The surface this nanobody covers on its target, a DUF4160 domain-containing protein from Leptolyngbyaceae, has three parts: a loop with adjacent prolines, a turn rich in serine and glycine, and a helix mixing charged and nonpolar side chains.

Target sequence: MVPTLLQTGDIRILVYPGDHPPIHVHVVTKDRSLEVKINISGSEPIEMRPAKDERMKTTAKHTRQALKLCSDNLEMLRVGAEKYYAAQ

Starting nanobody: QVQLVESGGGLVQAGGSLRLSCAASGFTVSSYVMAWYRQAPGKEREWVAAIFSAIDATKYADSVKGRFTISRDNAKNTVYLQMNSLKPEDTAVYYCYVDMNLEYWGQGTQVTVSA

Here is the predicted structure of the unmutated complex.
């Protein structure tokens, strides 16, 4: 099961079973049609490119919304992500 | 300007101990996830230990649990790796690492554990 760190409106912010840093989250729409990875380890959230074997797509609008949502909730997202990584 | 400078490596007999230091500049060590990695000749770099920033926790690779301890001294802006009960298979170059939007690595310090 993939923990949801935040859900608001049509958007969910998830943390996947991951390896080691960099700390990131997945910001997905409710229907999962759009998904973007956001690095939350620094002072500002940054869009990450999908891994070679990942098939996800986003739009400029979705990415902009994801970055803002991560920025507004950065500390809470870091705590949640770090707790998840530490427990694995 | 972010810099990580490792020290404390050397040659030690199996069963011995070493303490590695990672002096950081350009950022505050308590604000970011920091880690140690190592790379033995002919092998890929592997994660060893991490110390978290937003929570008070550490995590270790299974191969070093119970023998290695990661810690930090915020006054000295330094992260440590205490390595006890060293084995020949711990022989590697050890790298300090910080996760800050970009990944930053130190130059590495050699640890050699003789049988």
């Amino acid at each position: 099961m993939v923990p949801t760190l935040l859900q608001t409106g049509d958007i969910r912010i998830l943390v996947y079973p991951g390896d080691h840093p960099p700390i990131h989250v997945h910001v997905v729409t409710k229907d999962r049609s759009l998904e973007v990875k956001i690095n939350i380890s620094g002072s500002e959230p940054i869009e990450m490119r999908p891994a070679k074997d990942e098939r996800m797509k986003t739009t400029a609008k979705h990415t902009r919304q994801a970055l803002k949502l991560c920025s507004d909730n950065l500390e809470m997202l870091r705590v949640g992500a770090e707790k998840y990584y530490a427990a694995q | 300007q972010v810099q990580l400078v490792e020290s404390g490596g050397g040659l030690v007999q199996a069963g011995g101990s070493l303490r590695l230091s990672c002096a950081a500049s350009g950022f505050t060590v308590s604000s970011y996830v920091m880690a140690w990695y190592r790379q033995a000749p002919g092998k890929e770099r592997e994660w060893v230990a991490a110390i978290f920033s937003a929570i008070d926790a550490t995590k270790y690779a299974d191969s070093v649990k119970g023998r290695f301890t990661i810690s930090r001294d915020n006054a000295k802006n330094t992260v440590y790796l205490q390595m006890n009960s060293l084995k020949p298979e711990d022989t590697a170059v050890y790298y300090c690492y910080v996760d800050m939007n970009l990944e930053y690595w130190g130059q590495g310090t050699q640890v050699t554990v003789s049988a």

The binder's CDR2 lies against the helix around target E82, while CDR3 spans target P21 and P22 and the turn around target S41. Numbering is sequential along each chain, not by an antibody scheme, and residues are the binder's unless marked as the target's. All structures and binding effects here are computed predictions, not experimental findings.

## Variant 1

Q: Should we worry that S53Y, A57H and D99L might wreck binding?

A: Yes, binding is predicted to worsen sharply, with no reliable pose. S53 hydrogen-bonds to target E82 and D99 to target S41. Tyrosine may crowd the former site, and leucine's side chain cannot hydrogen-bond.

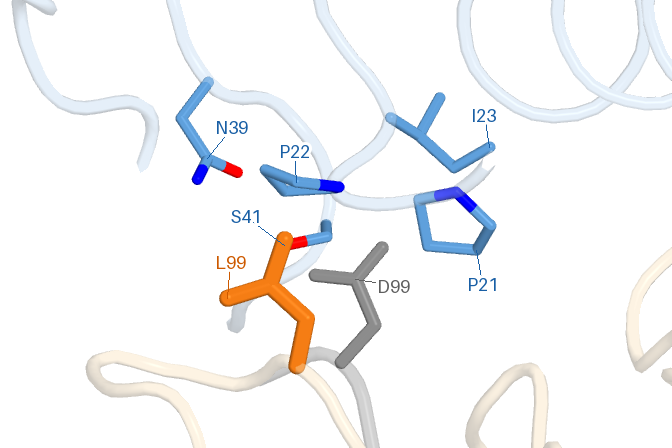
D99L is overlaid on the earlier pose near target P22 and S41, with the old side chain gray, the new one orange and target residues blue. In every panel, a dashed line is a polar contact in that particular model; the text goes by what most predictions agree on, which may be fewer bonds.

## Variant 2

Q: What is the expected outcome of V33F, A57I and D99E?

A: Probably much weaker binding, with no dependable placement. V33 rests against target P21 and D99 against target P22, so larger side chains may not fit beside these rigid rings.

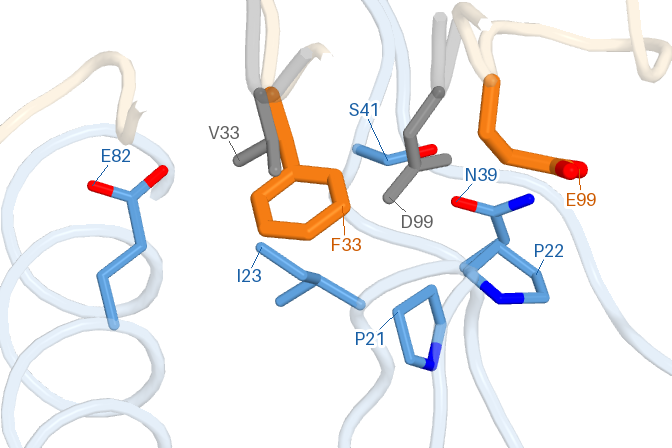
D99E and V33F appear with target P21, P22, S41 and E82.

## Variant 3

Q: Do F52L, S53F, Y97F and D99P cost us any binding?

A: Yes, a large loss is predicted, and the pose is uncertain. Phenylalanine lacks the hydroxyl that S53 offers target E82, and proline may distort CDR3.

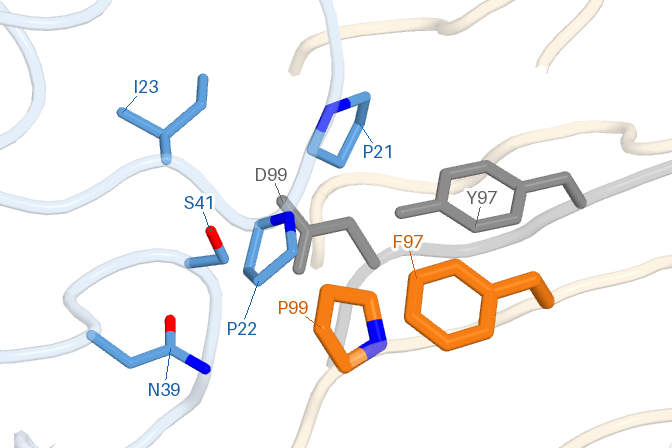
D99P and Y97F appear with target P21, P22 and S41.

## Variant 4

Q: Are S53D, A57V, D99V and M100T cause for worry?

A: Yes, predicted binding falls steeply, without a settled pose. A57 and M100 only graze the target, so likelier causes are the negative charge placed beside target E82 and the removal of D99's hydrogen bond.

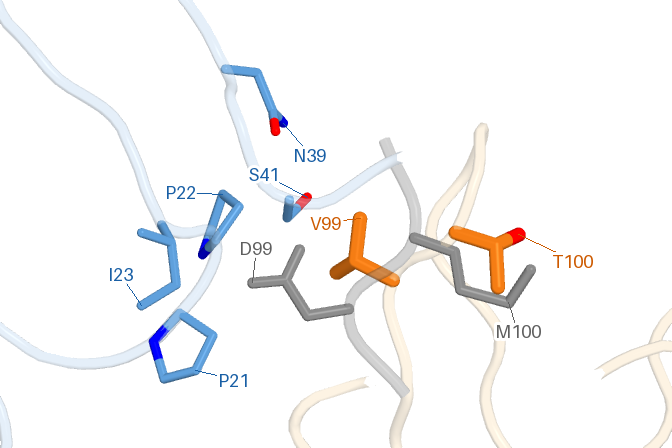
D99V and M100T are overlaid on the earlier pose near target P22 and S41.

## Variant 5

Q: What should we expect from F52I, Y97V and N101D?

A: Probably greatly diminished binding, with no trustworthy pose. F52 lies against target E82, Y85 and A86, which isoleucine may cover poorly. N101 hydrogen-bonds to the backbone of target G42 and E44, and aspartate lacks its side-chain donor.

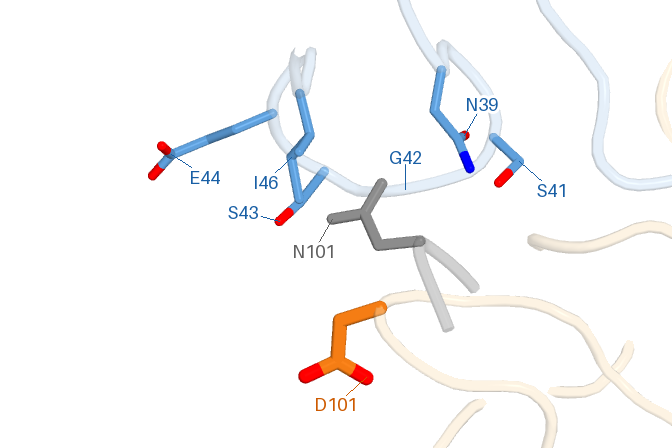
N101D is overlaid on the earlier pose near target G42, E44 and I46.

## Variant 6

Q: Do A54D, I55R and D99N cost us anything?

A: Yes, modelled binding drops heavily and no clear pose emerges. A54 and I55 both touch target V79, a nonpolar side chain that may suit charged partners poorly.

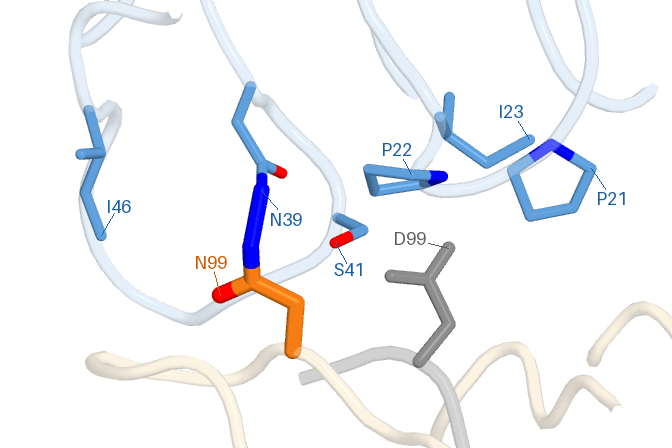
D99N appears with target P22, N39 and S41.

## Variant 7

Q: Should I55M, Y97R and N101D worry us?

A: Yes, binding is predicted to be far worse, with placement unresolved. Arginine replaces an aromatic ring against target P21, and N101 again loses its amide, so either could contribute.

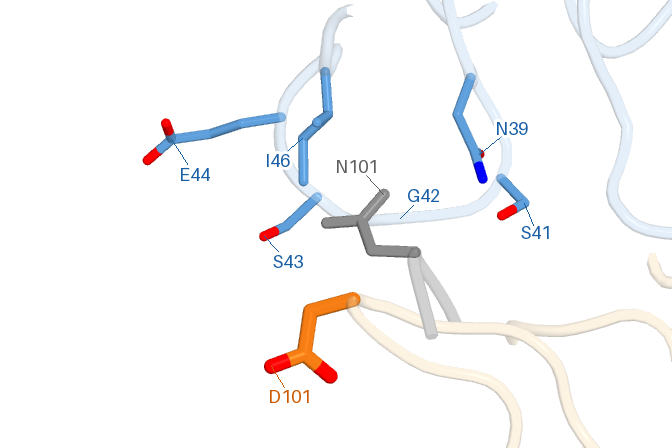
N101D is overlaid on the earlier pose beside target G42, S43 and E44.

## Variant 8

Q: What is the expected result of F52I, S53D and N101D?

A: Probably much poorer binding, again without a credible pose. The new aspartates replace hydrogen-bonding partners of target E82 and E44, so charge repulsion is plausible.

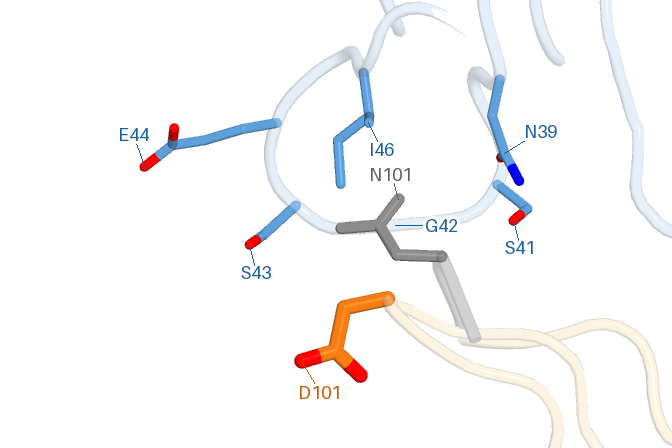
N101D is overlaid on the earlier pose among target S41, G42 and E44.

## Variant 9

Q: Is there a binding cost to F52Y, I55L and Y97N?

A: Yes, a large predicted one, and the binder cannot be placed reliably. The helix may be sensitive even to conservative changes, or asparagine may cover target P21 less well than Y97 does.

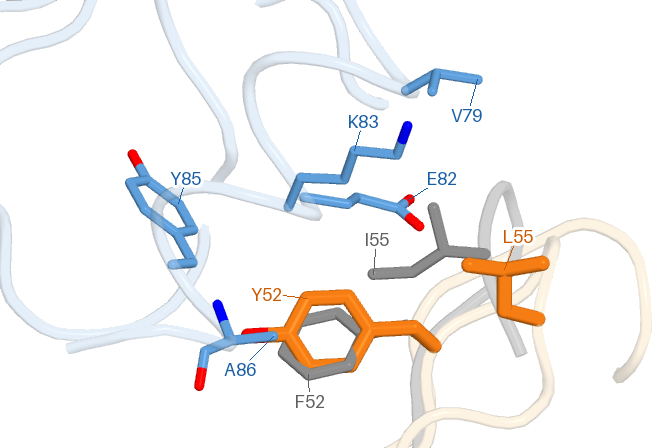
F52Y and I55L are overlaid on the earlier pose near target V79, E82 and Y85.

## Variant 10

Q: Should we fear for binding with F52Q, S53R and E103S?

A: Yes, it is predicted to worsen greatly, with no convincing pose. E103 only brushes target P22, which points toward the loss of F52's ring or arginine's bulk beside target E82. The starting nanobody remains the working design.

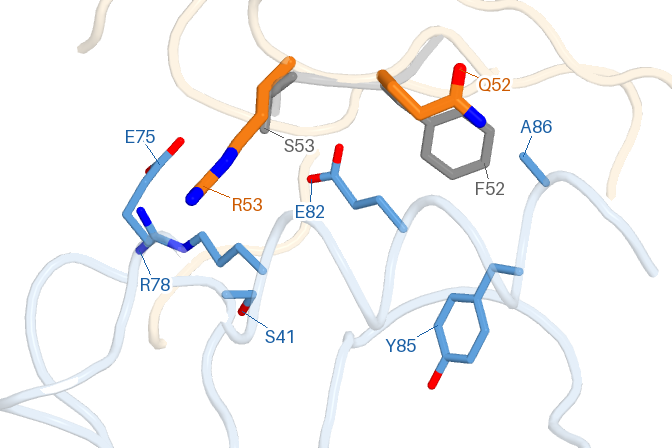
F52Q and S53R are overlaid on the earlier pose near target E82, Y85 and A86.

## Variant 11

Q: What is the expected outcome of A54R, Y97V and M100R?

A: Probably improved binding, and this becomes the working design. R54 keeps alanine's contacts with target R78, V79 and E82 and adds a salt bridge to target E75, which may offset the like charge of target R78. V97 gives up target P21, and R100 only skims the surface. Elsewhere, V33 gains packing against target E82, and E103 against target P22.

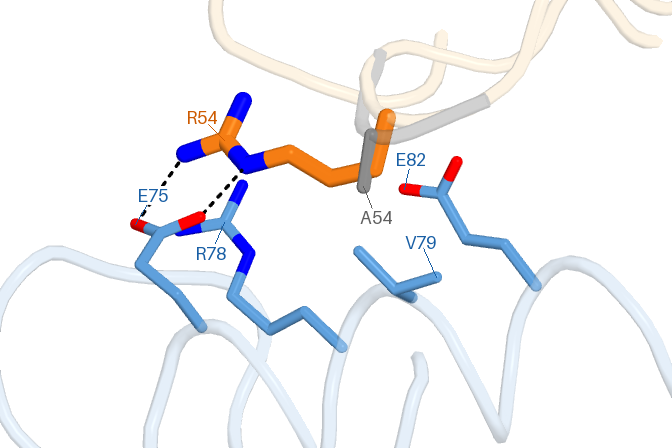
A54R appears with target E75, R78, V79 and E82.

## Variant 12

Q: Do R54L, D56G, V97Y and D99S cost us binding?

A: Yes, the predicted loss is large and the pose indeterminate. R54's salt bridge goes, and D99's hydrogen bonds to target I23 and S41 are at risk. D56 has no stable contact, but glycine could loosen CDR2.

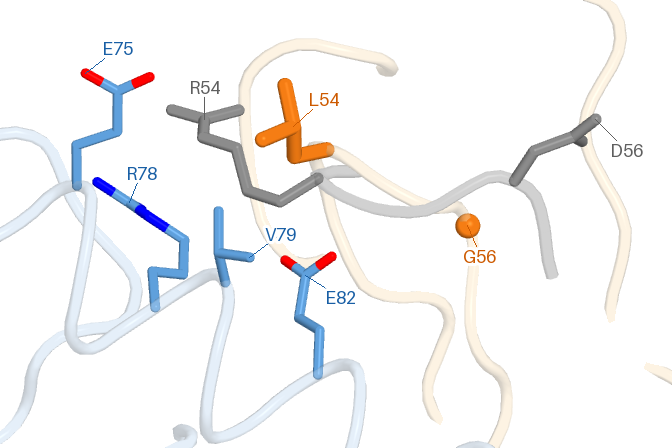
R54L and D56G appear with target E75, R78 and V79.

## Variant 13

Q: Should we worry about Y32T, R54K and D99Y?

A: Yes, binding is predicted to worsen. K54 preserves the salt bridge, so the cause may lie elsewhere. T32 loses close packing against target S41, while Y99 trades hydrogen bonds to target I23 and S41 for a backbone bond to target G42.

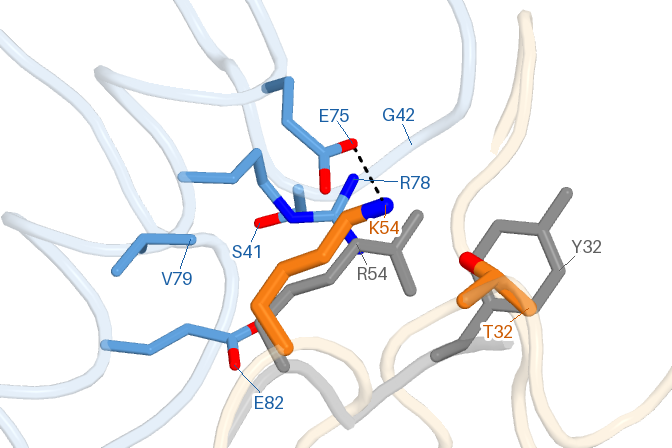
R54K and Y32T appear with target S41, E75 and R78.

## Variant 14

Q: What should we expect from R54A, D56N and R100M?

A: Probably diminished binding. Alanine cannot reach target E75, and the packing that V33 and E103 gained disappears. Positions 56 and 100 hardly engage the target, making position 54 the likeliest cause.

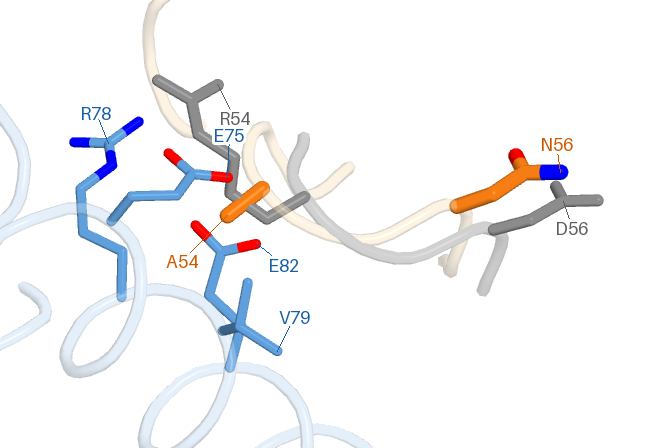
R54A and D56N appear with target E75, R78 and V79.

## Variant 15

Q: Do V33T, R54S and D99S carry a cost?

A: Yes, computed binding is far poorer, with no firm pose. Threonine adds polarity where V33 meets target I23 and E82, and S54 probably covers less of the helix than arginine.

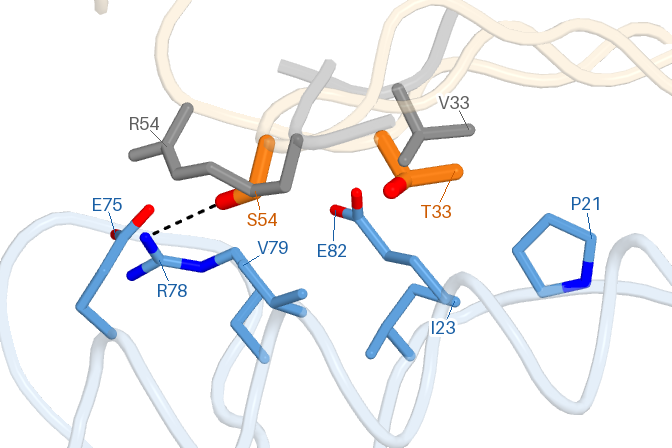
R54S and V33T appear with target I23, E75 and E82.

## Variant 16

Q: Should we worry that K59N, V97F, D99S and E103D might wreck binding?

A: No, they are predicted to enhance it greatly, and all join the working design. F97 lies against target P21 and P22, where valine has no lasting contact, and aromatic rings generally pair well with proline. N59 keeps lysine's hydrogen bonds to the backbone of target Y85 and Q88 and adds target A86. S99 bonds to target N39 instead of target I23 and S41. D103 eases off target P22 and N101 loses hydrogen bonds, so the gain looks like a net effect that no single mutation can claim.

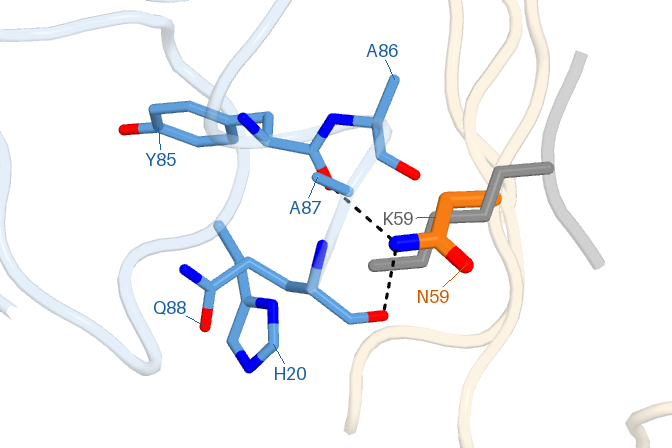
K59N appears with target Y85, A86 and Q88.

## Variant 17

Q: What is the expected outcome of V33T, R54S, F97Y and S99N?

A: Probably much weaker binding. Y97 and N99 retain their predecessors' contacts, which suggests trouble at the helix. S54 loses the salt bridge and the packing against target V79 and E82, T33 leaves target E82, and S53 loses its backbone bond to that residue.

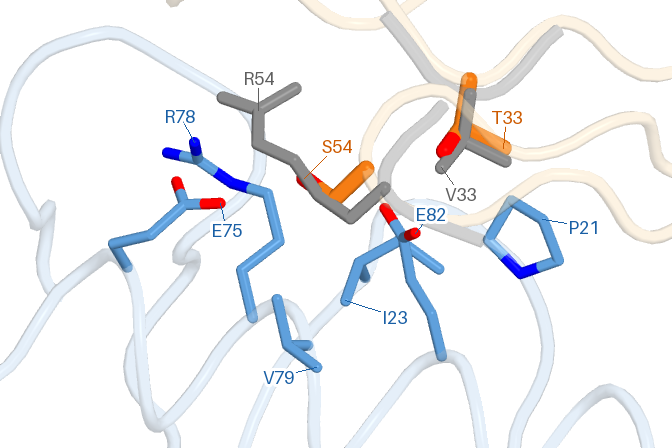
R54S and V33T appear with target E75, V79 and E82.

## Variant 18

Q: Do R54L, R100M and L102T cost us anything?

A: No, predicted binding improves, giving a new working design. L54 forfeits the salt bridge but still covers target R78, V79 and E82, without arginine's like charge, though I55 loses its backbone bond to target E82. M100 gains a backbone hydrogen bond with target G42, and N101 bonds to target S43. Position 102 has no stable contact before or after, so contacts do not explain any part it plays.

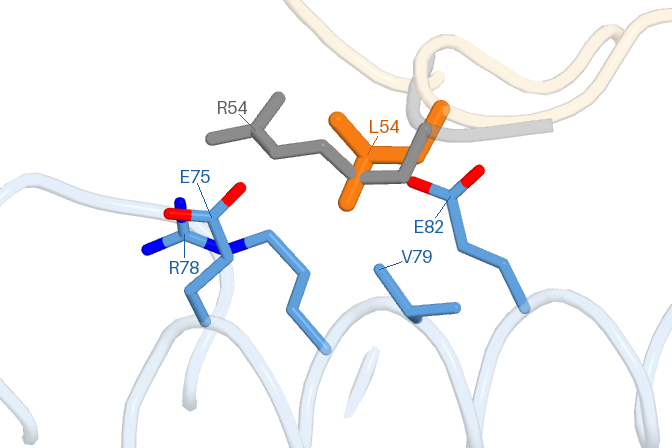
R54L appears with target E75, R78, V79 and E82.

## The resulting design

The best design overall is variant 18: QVQLVESGGGLVQAGGSLRLSCAASGFTVSSYVMAWYRQAPGKEREWVAAIFSLIDATNYADSVKGRFTISRDNAKNTVYLQMNSLKPEDTAVYYCFVSMNTDYWGQGTQVTVSA

It differs from the start by A54L, K59N, Y97F, D99S, L102T and E103D, and is predicted to bind far better, with a well-defined interface.

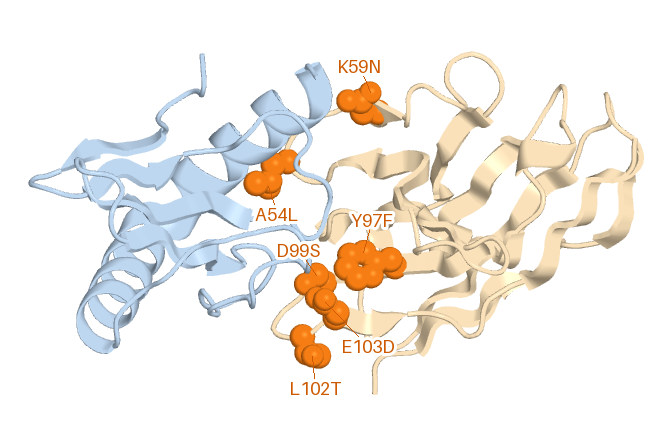
The final complex shows the target in pale blue, the binder in pale orange and side chains that differ from the start as orange spheres.

## What this target wants

At the helix, the predictions favor an aromatic F52, a small hydrogen-bonding S53 facing target E82, and nonpolar V33 and I55. Position 54 seems to benefit from enough length to cover target R78, V79 and E82, with charge optional. N59 offers an amide to the backbone at the helix's end.

At the target's prolines, they favor aromatic and nonpolar cover from F97, W47 and V33. Nearby, a small polar S99 bonds to target N39, while M100's backbone and N101's amide hold the turn.

They disfavor replacing V33, F52, S53 or I55, or making N101 acidic, since every variant doing so fares far worse. These mutations always come with others, so each warning is an inference. Context matters too: R54L, F97 and D99S all appear in much poorer variants as well as in the best design.